User: The target is the HicB-like antitoxin of toxin-antitoxin system domain-containing protein from an Omnitrophica bacterium.

Target sequence: MKAVTGVIRKGQKYYIGECLEIDVVTQGKTIDEALSNLKEAVALYFEGAPTPSIAAQEPPLLVTIGVEEYASP

Starting antibody Fv: VH: QVQLVQSGGGLVQPGGSLRVSCAASGFDSRYNVIDWVRQAPGKGFEWVGRSNRIAEGYTTEYAASVRGRFTISRHTSEDLLYLELNTVKTEDTAVYFCARNGLFINVDKQVWYAISIWGQGTMVTVSS VL: DIQMTQSPSSVSASVGDRVIITCRASQGISTRLAWYQQKPGRAPRLLIYDASTLQSGVPSRFSGRGSGTEFTLTINSLQPEDFATYYCQQFTSLPWTFGGGTKVEIK

Here is the predicted structure of the unmutated complex.
């Protein structure tokens, strides 16, 4: 099964959802809304097309790094 | 690395023809709308045309100024896009850019395509 | 076609200055407007899309405002690397149209 990697970040006014592998960007008032919109955008990006060709052959290693650990607020 | 790498171009006489190539690297260009945009020396930008993506059957659209003279095409197995300039005029002198559009959905659920990545540009000079 | 009118055509400014660039559309385009930075001999760089959203990696001194027909790009505290030409573009309908550009020059 092929998948894309999404990242949610805080923009100036909205949360921004972006994919690493494909050129898809969304906005949401909340993290959940941005994620929901990102899922819709990914589906639309691949709509009506042959089986997606995505470069990731193995699942990416996802690493969570605490901001407080590397930066002083 | 995600990029558009252009080649071709150069000097051509009025009425002549040439081709500019645009190679997609680091992404599958079949899923993207690709625009062609030109910038005359010392001037702003003019949209030239586009190749729609695989979902729209790679249909093309052209600015009125080039319709019937320019042809946009794809070789998707090679991630190559072409702009063929035919019957060129001196006013076609410009740097030609290919540009990838990203897909955007805003908070109001509006969907649009907007240019996110530009190729480096290819100079075309039409002169006798 | 939607005409994009950009002003001023040039600005002479110093490092640390606040620079404001205006873009006007001939008809309503909602928030479907982008701002680009272009340095001589280079491809444009996307700064802002959807009128006010900063592209990832763009410094926060850049900001965009507007909806409908009137839009602004603001550079707070101009830096040496910000001397460039700036363009707006509407993404509402084909043909895509661009403002005439604003050259930001060192005073």
């Amino acid at each position: 099964m092929k998948a894309v990697t999404g990242v949610i970040r805080k923009g100036q006014k909205y949360y921004i959802g972006e994919c690493l592998e494909i050129d898809v960007v969304t906005q949401g008032k909340t993290i959940d809304e941005a994620l929901s919109n990102l899922k819709e955008a990914v589906a639309l990006y691949f709509e009506g097309a042959p089986t997606p060709s995505i470069a990731a052959q193995e699942p990416p290693l996802l690493v969570t790094i605490g901001v407080e650990e590397y930066a002083s607020p | 690395q995600v990029q558009l790498v252009q080649s071709g171009g150069g000097l051509v006489q009025p009425g002549g023809s040439l081709r500019v190539s645009c190679a997609a690297s680091g992404f599958d260009s079949r899923y993207n709308v690709i625009d062609w945009v030109r910038q005359a020396p010392g001037k702003g930008f003019e949209w030239v045309g586009r190749s729609n993506r695989i979902a729209e059957g790679y249909t093309t659209e052209y600015a009125a100024s080039v319709r019937g003279r320019f042809t946009i095409s794809r070789h998707t197995s090679e991630d190559l896009l072409y702009l063929e300039l035919n019957t060129v005029k001196t006013e076609d002198t410009a740097v030609y850019f290919c540009a990838r559009n990203g897909l955007f959905i805003n908070v109001d659920k509006q969907v649009w395509y907007a240019i996110s990545i530009w190729g480096q540009g290819t100079m075309v000079t039409v002169s006798s | 076609d939607i005409q994009m009118t950009q002003s001023p055509s040039s600005v002479s400014a110093s490092v640390g200055d606040r620079v404001i660039i205006t873009c006007r559309a001939s008809q309503g385009i909602s928030t479907r407007l982008a701002w680009y930075q272009q340095k001589p001999g280079r491809a444009p760089r996307l700064l802002i899309y959807d009128a006010s959203t900063l592209q990832s990696g763009v410094p926060s001194r850049f900001s965009g405002r507007g909806s409908g027909t009137e839009f602004t790009l603001t550079i707070n505290s101009l830096q040496p690397e910000d001397f460039a030409t700036y363009y707006c573009q509407q993404f509402t309908s084909l043909p895509w149209t661009f403002g005439g550009g604003t050259k930001v020059e060192i005073k």

Advisor: Every structure and outcome here is a computed prediction; nothing is measured.

User: With each chain numbered sequentially, the first candidate is VH Tyr31Val + VH Ile105Gly + VL Thr53His. Tyr31 rests against target Tyr45, Phe46, Ala49 and Pro52, Ile105 pairs its backbone with target Val25 and Gln27, and Thr53 meets target Ile16 and Gln27. Is predicted binding better, worse or the same?

Advisor: Far worse, so the starting design remains the reference, the best so far. No reliable bound structure emerges, and the loss cannot be pinned on any one mutation.

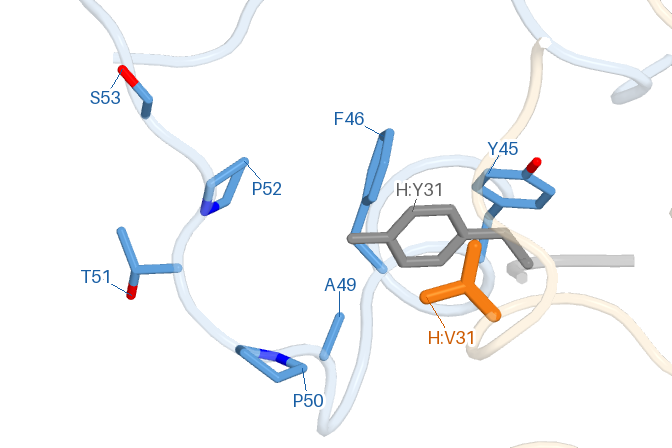
VH Tyr31Val is shown with the old side chain gray, the new one orange and target residues, including Tyr45, Phe46 and Pro52, blue. Each close-up shows one of several predicted models, with close polar atoms joined by dashes; the text counts only contacts that most of the models share.

User: VH Asn32 hydrogen-bonds to target Tyr45, VH Phe104 lies on target Val25, and the VL Leu54 backbone bonds to target Arg9. Does VH Asn32Trp + VH Phe104Leu + VL Leu54Glu impair predicted binding?

Advisor: Yes, severely. The antibody cannot be placed with confidence, so there are no contacts to explain why.

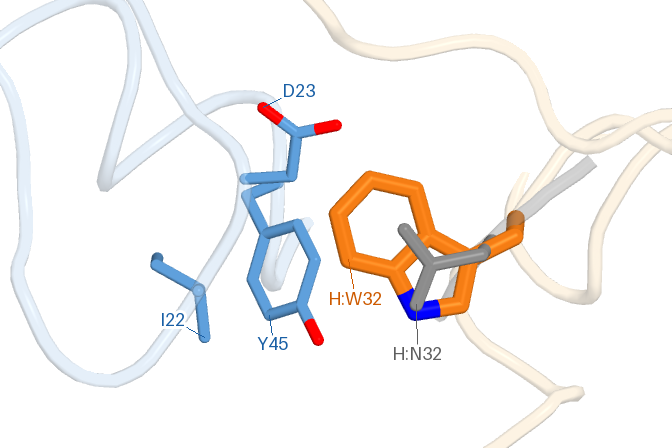
VH Asn32Trp appears with target Ile22, Asp23 and Tyr45.

User: Besides its packing, VH Tyr31 in CDR-H1 hydrogen-bonds to the backbone of target Pro50. Does VH Tyr31Ile alone still hold onto the target as well as before?

Advisor: No, it is predicted to hold on far less well. Isoleucine keeps target Tyr45, Phe46 and Ala49 but loses Pro52 and the Pro50 bond. Nearby, VH Arg53 stops packing against target Tyr45 and VH Ile54 leaves target Ala49, so the shorter, branched side chain may disturb its neighbours' fit.

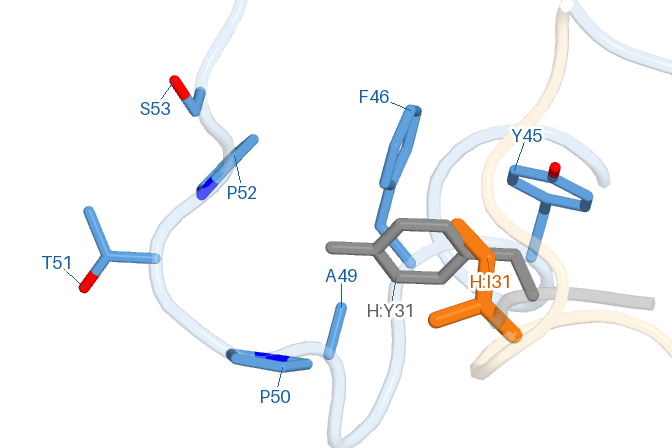
VH Tyr31Ile is drawn with target Tyr45, Phe46, Ala49, Pro50 and Pro52.

User: VH Leu103 in CDR-H3 pairs its backbone with target Asp23 and Val25 and sits against target Ala41 and Leu44. Is VH Leu103Asp better, worse or the same as the reference?

Advisor: Far worse in the prediction, with no dependable complex. Burying a charge against nonpolar helix residues is probably costly.

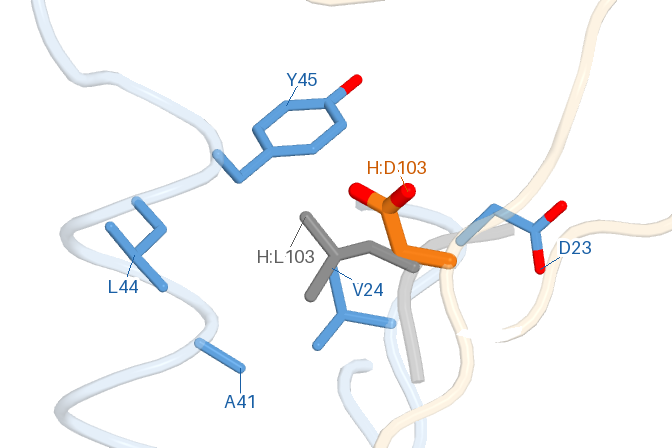
VH Leu103Asp is shown among target Asp23, Ala41, Leu44 and Tyr45.

User: Does VH Leu103Asn, which offers those same helix residues a neutral amide, impair binding?

Advisor: Yes, predicted binding is badly impaired, and the placement is again uncertain. Charge alone therefore cannot explain both results. Aspartate and asparagine roughly share leucine's shape, which suggests that the site needs its hydrophobicity.

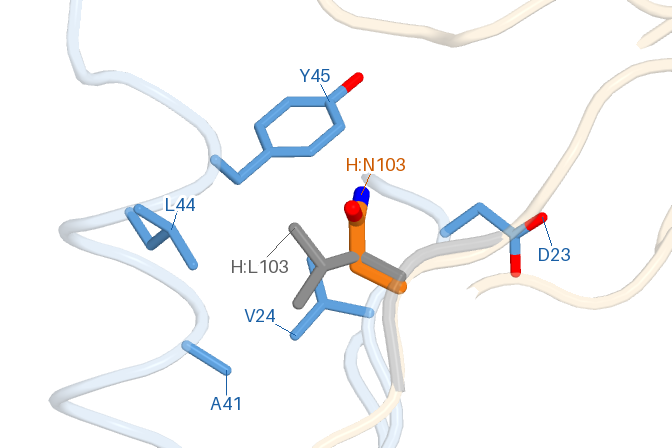
VH Leu103Asn appears with target Val24, Ala41, Leu44 and Tyr45.

User: Next is VH Tyr31Asp + VH Gly102Pro + VH Asn106Glu. Tyr31 covers the patch around target Phe46, the Gly102 backbone bonds to target Asp23, and Asn106 grazes target Gln27 and Asn37. Does this candidate hold on as well as before?

Advisor: No, its computed hold is far weaker, with no trustworthy structure. Proline lacks the backbone NH needed to donate a hydrogen bond, and aspartate suits a nonpolar patch poorly, but neither possible cause is isolated.

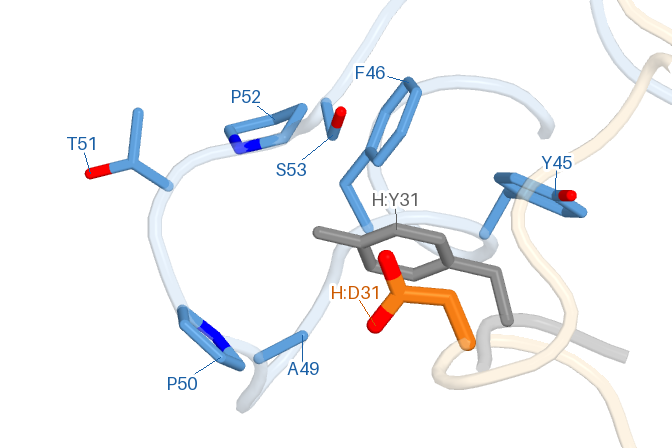
VH Tyr31Asp, overlaid on the earlier design's pose, is shown with target Tyr45, Phe46 and Pro52.

User: VH Arg53 lies on target Tyr45 and bonds to the target backbone at Leu44 and Tyr45. VL Asp50 bonds to target Gln27, and VL Leu54 to target Arg9. Is VH Arg53Leu + VL Asp50Glu + VL Leu54Ile better, worse or the same?

Advisor: Far worse, as modelled. VL Ile54 keeps the backbone bond, but VL Glu50 only brushes target Gln27 and VH Leu53 has no stable contact. VH Ile54 also leaves target Ala49 and Pro50. The lost side-chain hydrogen bonds are a plausible cause, though their shares are unknown.

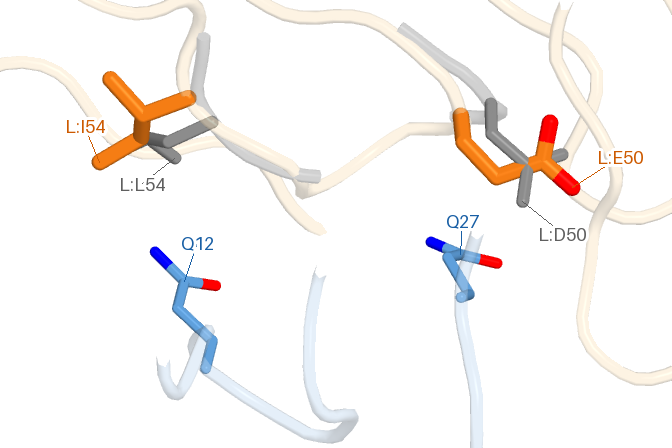
VL Leu54Ile and VL Asp50Glu are drawn with target Gln12 and Gln27.

User: VH Tyr31Trp + VH Ala55Ile + VL Asp50Gly enlarges the ring on target Phe46, replaces an alanine that skims target Glu47 and Gly48, and removes a partner of target Gln27. Does it impair binding?

Advisor: Yes, the predicted loss is large, and the binding geometry is unresolved. Crowding or the missing hydrogen bond could be responsible, so this is no verdict on tryptophan alone.

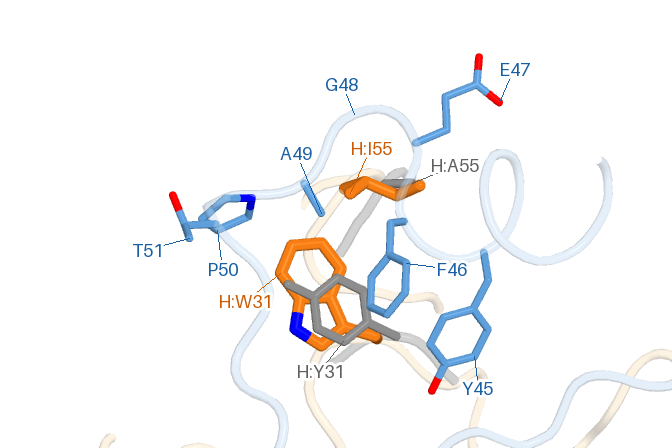
VH Tyr31Trp and VH Ala55Ile, overlaid on the earlier design's pose, appear with target Tyr45 through Thr51.

User: VH Arg100 forms a salt bridge with target Asp23, VH Val111 touches target Leu44, and VL Ser52 just reaches target Gln12. Does VH Arg100Ile + VH Val111Phe + VL Ser52Ile hold on as well as the reference?

Advisor: No, it is expected to hold on far less well, and no convincing complex forms. Isoleucine cannot keep the salt bridge, a reasonable suspect, although the added bulk elsewhere may also matter.

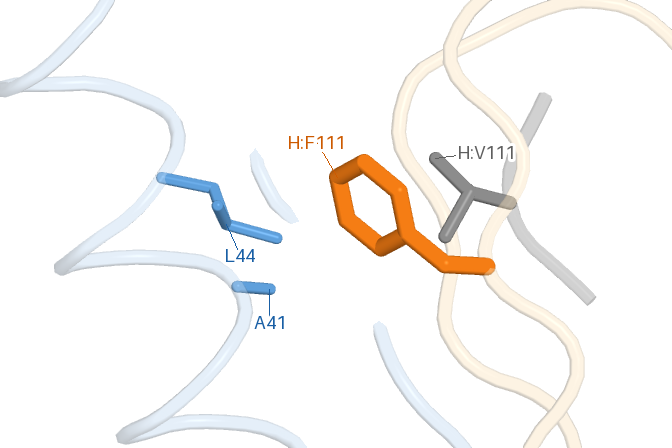
VH Val111Phe is shown with target Ala41 and Leu44.

User: VH Tyr31Leu replaces the ring lying on target Tyr45, Phe46, Ala49 and Pro52. Is predicted binding better, worse or the same?

Advisor: About the same, and the reference keeps tyrosine. Like isoleucine, leucine retains target Tyr45, Phe46 and Ala49 while losing Pro52 and the Pro50 bond, so those losses alone cannot explain isoleucine's result. Here, however, VH Arg53 stays against target Tyr45. Leucine branches farther from the backbone, which may fit this spot more easily.

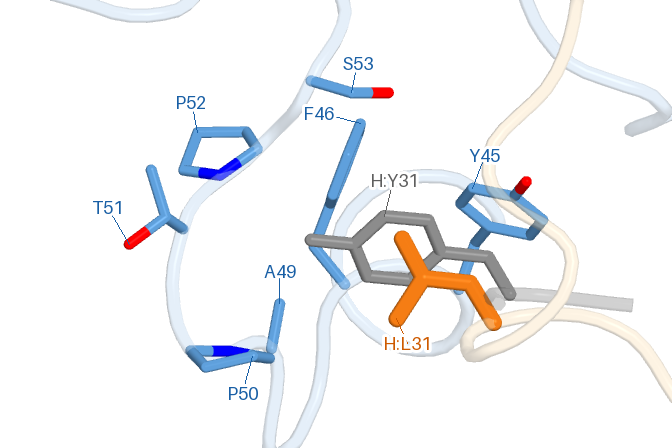
VH Tyr31Leu appears with target Tyr45, Phe46, Ala49 and Pro52.

User: VH Gly102 meets target Asp23 through a backbone hydrogen bond. Does VH Gly102Met impair binding?

Advisor: No, it improves predicted binding, and this candidate becomes the reference. Methionine trades that bond for packing against target Asp23 and Val25. Farther along the loop, VH Val107 swaps its packing on target Gln27 and Gly28 for contact with Lys29 and a backbone bond to Gln27. A side chain here probably covers surface that glycine leaves bare.

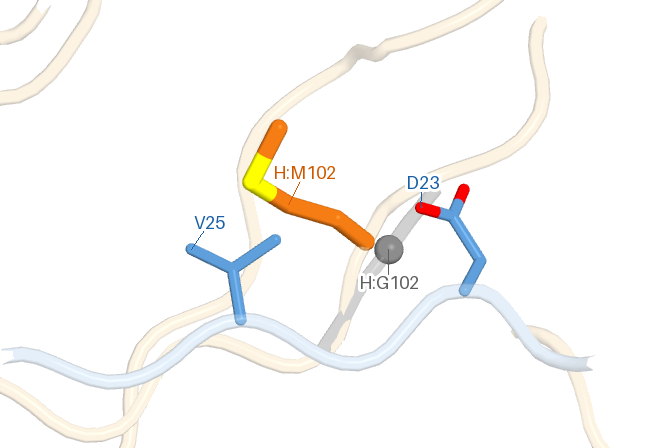
VH Gly102Met is drawn with target Asp23 and Val25.

User: In this reference, VL Ser56 hydrogen-bonds to target Glu18. Does VL Ser56Asp still hold on as well?

Advisor: Yes, about as well in the prediction, though it is not carried forward. The hydrogen bond gives way to neighbouring negative charges, and VH Val107 returns to its earlier contacts. The contacts do not explain why this costs so little.

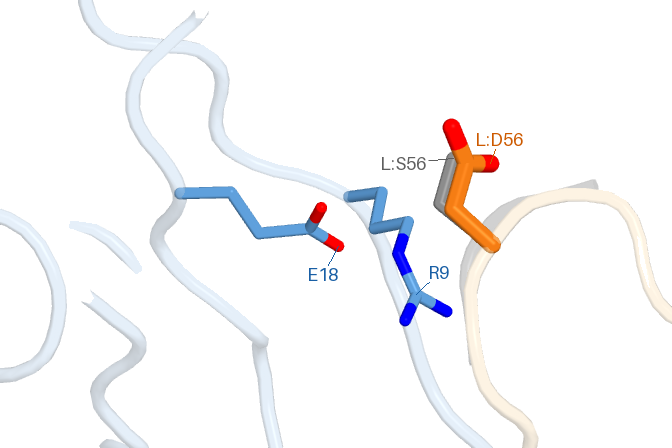
VL Ser56Asp is shown with target Arg9 and Glu18.

User: VL Thr53 leans on target Ile16 and hydrogen-bonds to target Gln27. Is VL Thr53Val better, worse or the same?

Advisor: Computed binding is about the same, and threonine stays. Valine has a similar shape and keeps the Ile16 contact without the bond, suggesting that the hydroxyl adds little.

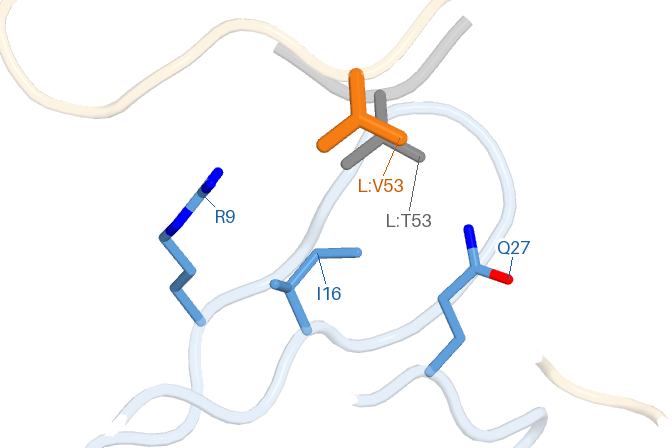
VL Thr53Val appears with target Arg9, Ile16 and Gln27.

User: Consider VH Asn32Asp + VH Ile105Leu + VH Ala114Val. Asn32 touches and bonds to target Tyr45. Ile105 pairs with the target strand and contacts target Thr26, Glu40 and Ala41, while Ala114 has no lasting contact. Does this impair binding?

Advisor: No, predicted binding improves, and all three mutations enter the reference. VH Leu105 keeps the strand pairing, adds a backbone bond to target Thr26 and nestles against target Asn37, Glu40 and Ala41. VH Asp32 keeps asparagine's contacts, and VH Val114 still makes none consistently. Elsewhere, VH Ala55 settles on target Gly48 and VL Thr53 loses its bond to target Gln27. Leucine may fit better between strand and helix, but no single mutation can take the credit.

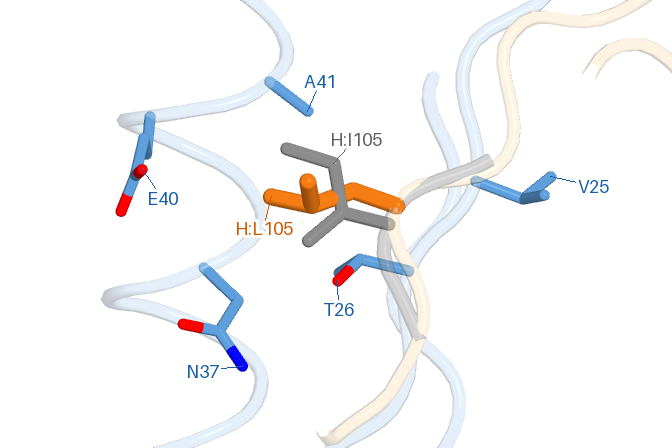
VH Ile105Leu is drawn with target Val25, Thr26, Asn37, Glu40 and Ala41.

User: VH Val111 now only grazes target Leu44. Does VH Val111Met hold on as well as before?

Advisor: Yes, its modelled hold is about equal, and the reference is unchanged. Methionine also just brushes Leu44, so its extra length apparently adds no useful packing.

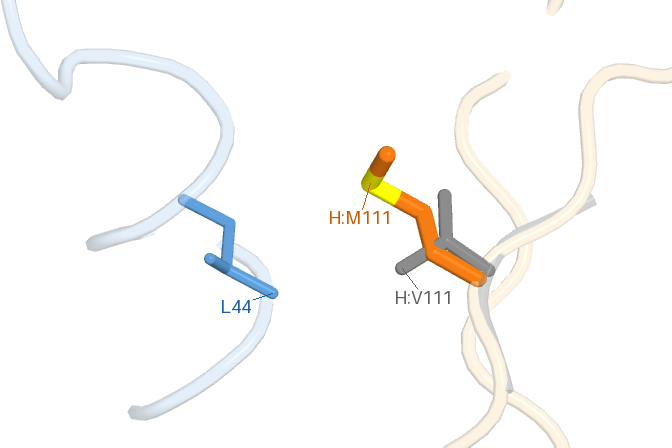
VH Val111Met is shown with target Leu44.

User: VH Tyr31 still covers the patch around target Phe46, VH Asp32 bonds to target Tyr45, and VH Met102 lies on target Asp23 and Val25. Is VH Tyr31Lys + VH Asp32Glu + VH Met102Ala better, worse or the same?

Advisor: About the same by prediction, so the reference stands. Lysine touches target Tyr45, Phe46 and Ala49, probably using its hydrocarbon stem much as leucine uses its side chain. Glutamate keeps the Tyr45 contacts, and alanine reaches target Asp23 but not Val25. A small side chain may suffice at VH 102, though the mutations could offset one another.

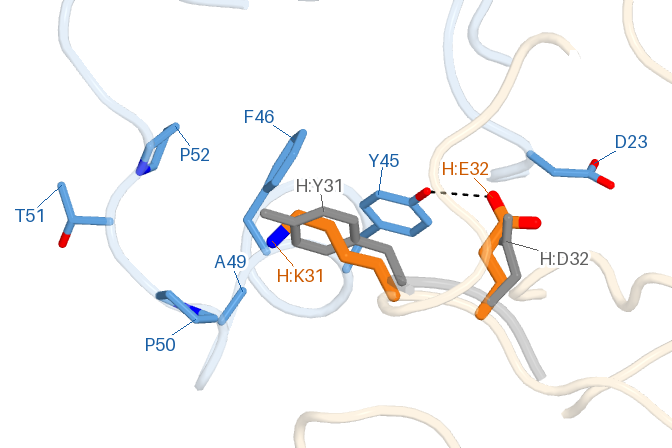
VH Tyr31Lys and VH Asp32Glu appear with target Asp23, Tyr45, Phe46 and Ala49.

User: Which design is best overall?

Advisor: The one carrying VH Asn32Asp + VH Gly102Met + VH Ile105Leu + VH Ala114Val. It is predicted to bind far better than the start, with a confidently modelled interface.

Final design: VH: QVQLVQSGGGLVQPGGSLRVSCAASGFDSRYDVIDWVRQAPGKGFEWVGRSNRIAEGYTTEYAASVRGRFTISRHTSEDLLYLELNTVKTEDTAVYFCARNMLFLNVDKQVWYVISIWGQGTMVTVSS VL: DIQMTQSPSSVSASVGDRVIITCRASQGISTRLAWYQQKPGRAPRLLIYDASTLQSGVPSRFSGRGSGTEFTLTINSLQPEDFATYYCQQFTSLPWTFGGGTKVEIK

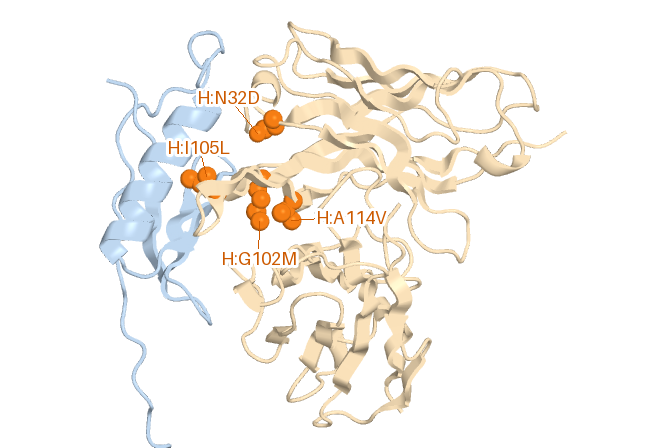
The whole final complex shows the target in pale blue, the binder in pale orange and the side chains that differ from the start as orange spheres.

User: What does this target want from a binder?

Advisor: The predictions favor a CDR-H3 that pairs its backbone with target Asp23, Val25 and Gln27 while turning hydrophobic side chains, leucines at VH 103 and 105, toward the target helix. They prefer methionine to glycine at VH 102. Salt bridges flank this core, from VH Arg100 to target Asp23 and VH Lys109 to target Glu40, though neither is tested alone.

Around target Tyr45 and Phe46, they favor tyrosine or leucine at VH 31, supported by hydrogen bonds from VH 32 and VH Arg53. VL Tyr49 rests on target Val25 and VL Asp50 bonds to target Gln27, while VL 53, VL 56 and VH 111 each tolerate a substitution.

They argue most clearly against small polar residues at VH 103 and isoleucine at VH 31. Proline at VH 102, glycine at VH 105 and replacing VH Arg53, VH Arg100 or VL Asp50 also look risky, but that evidence comes only from combined mutations.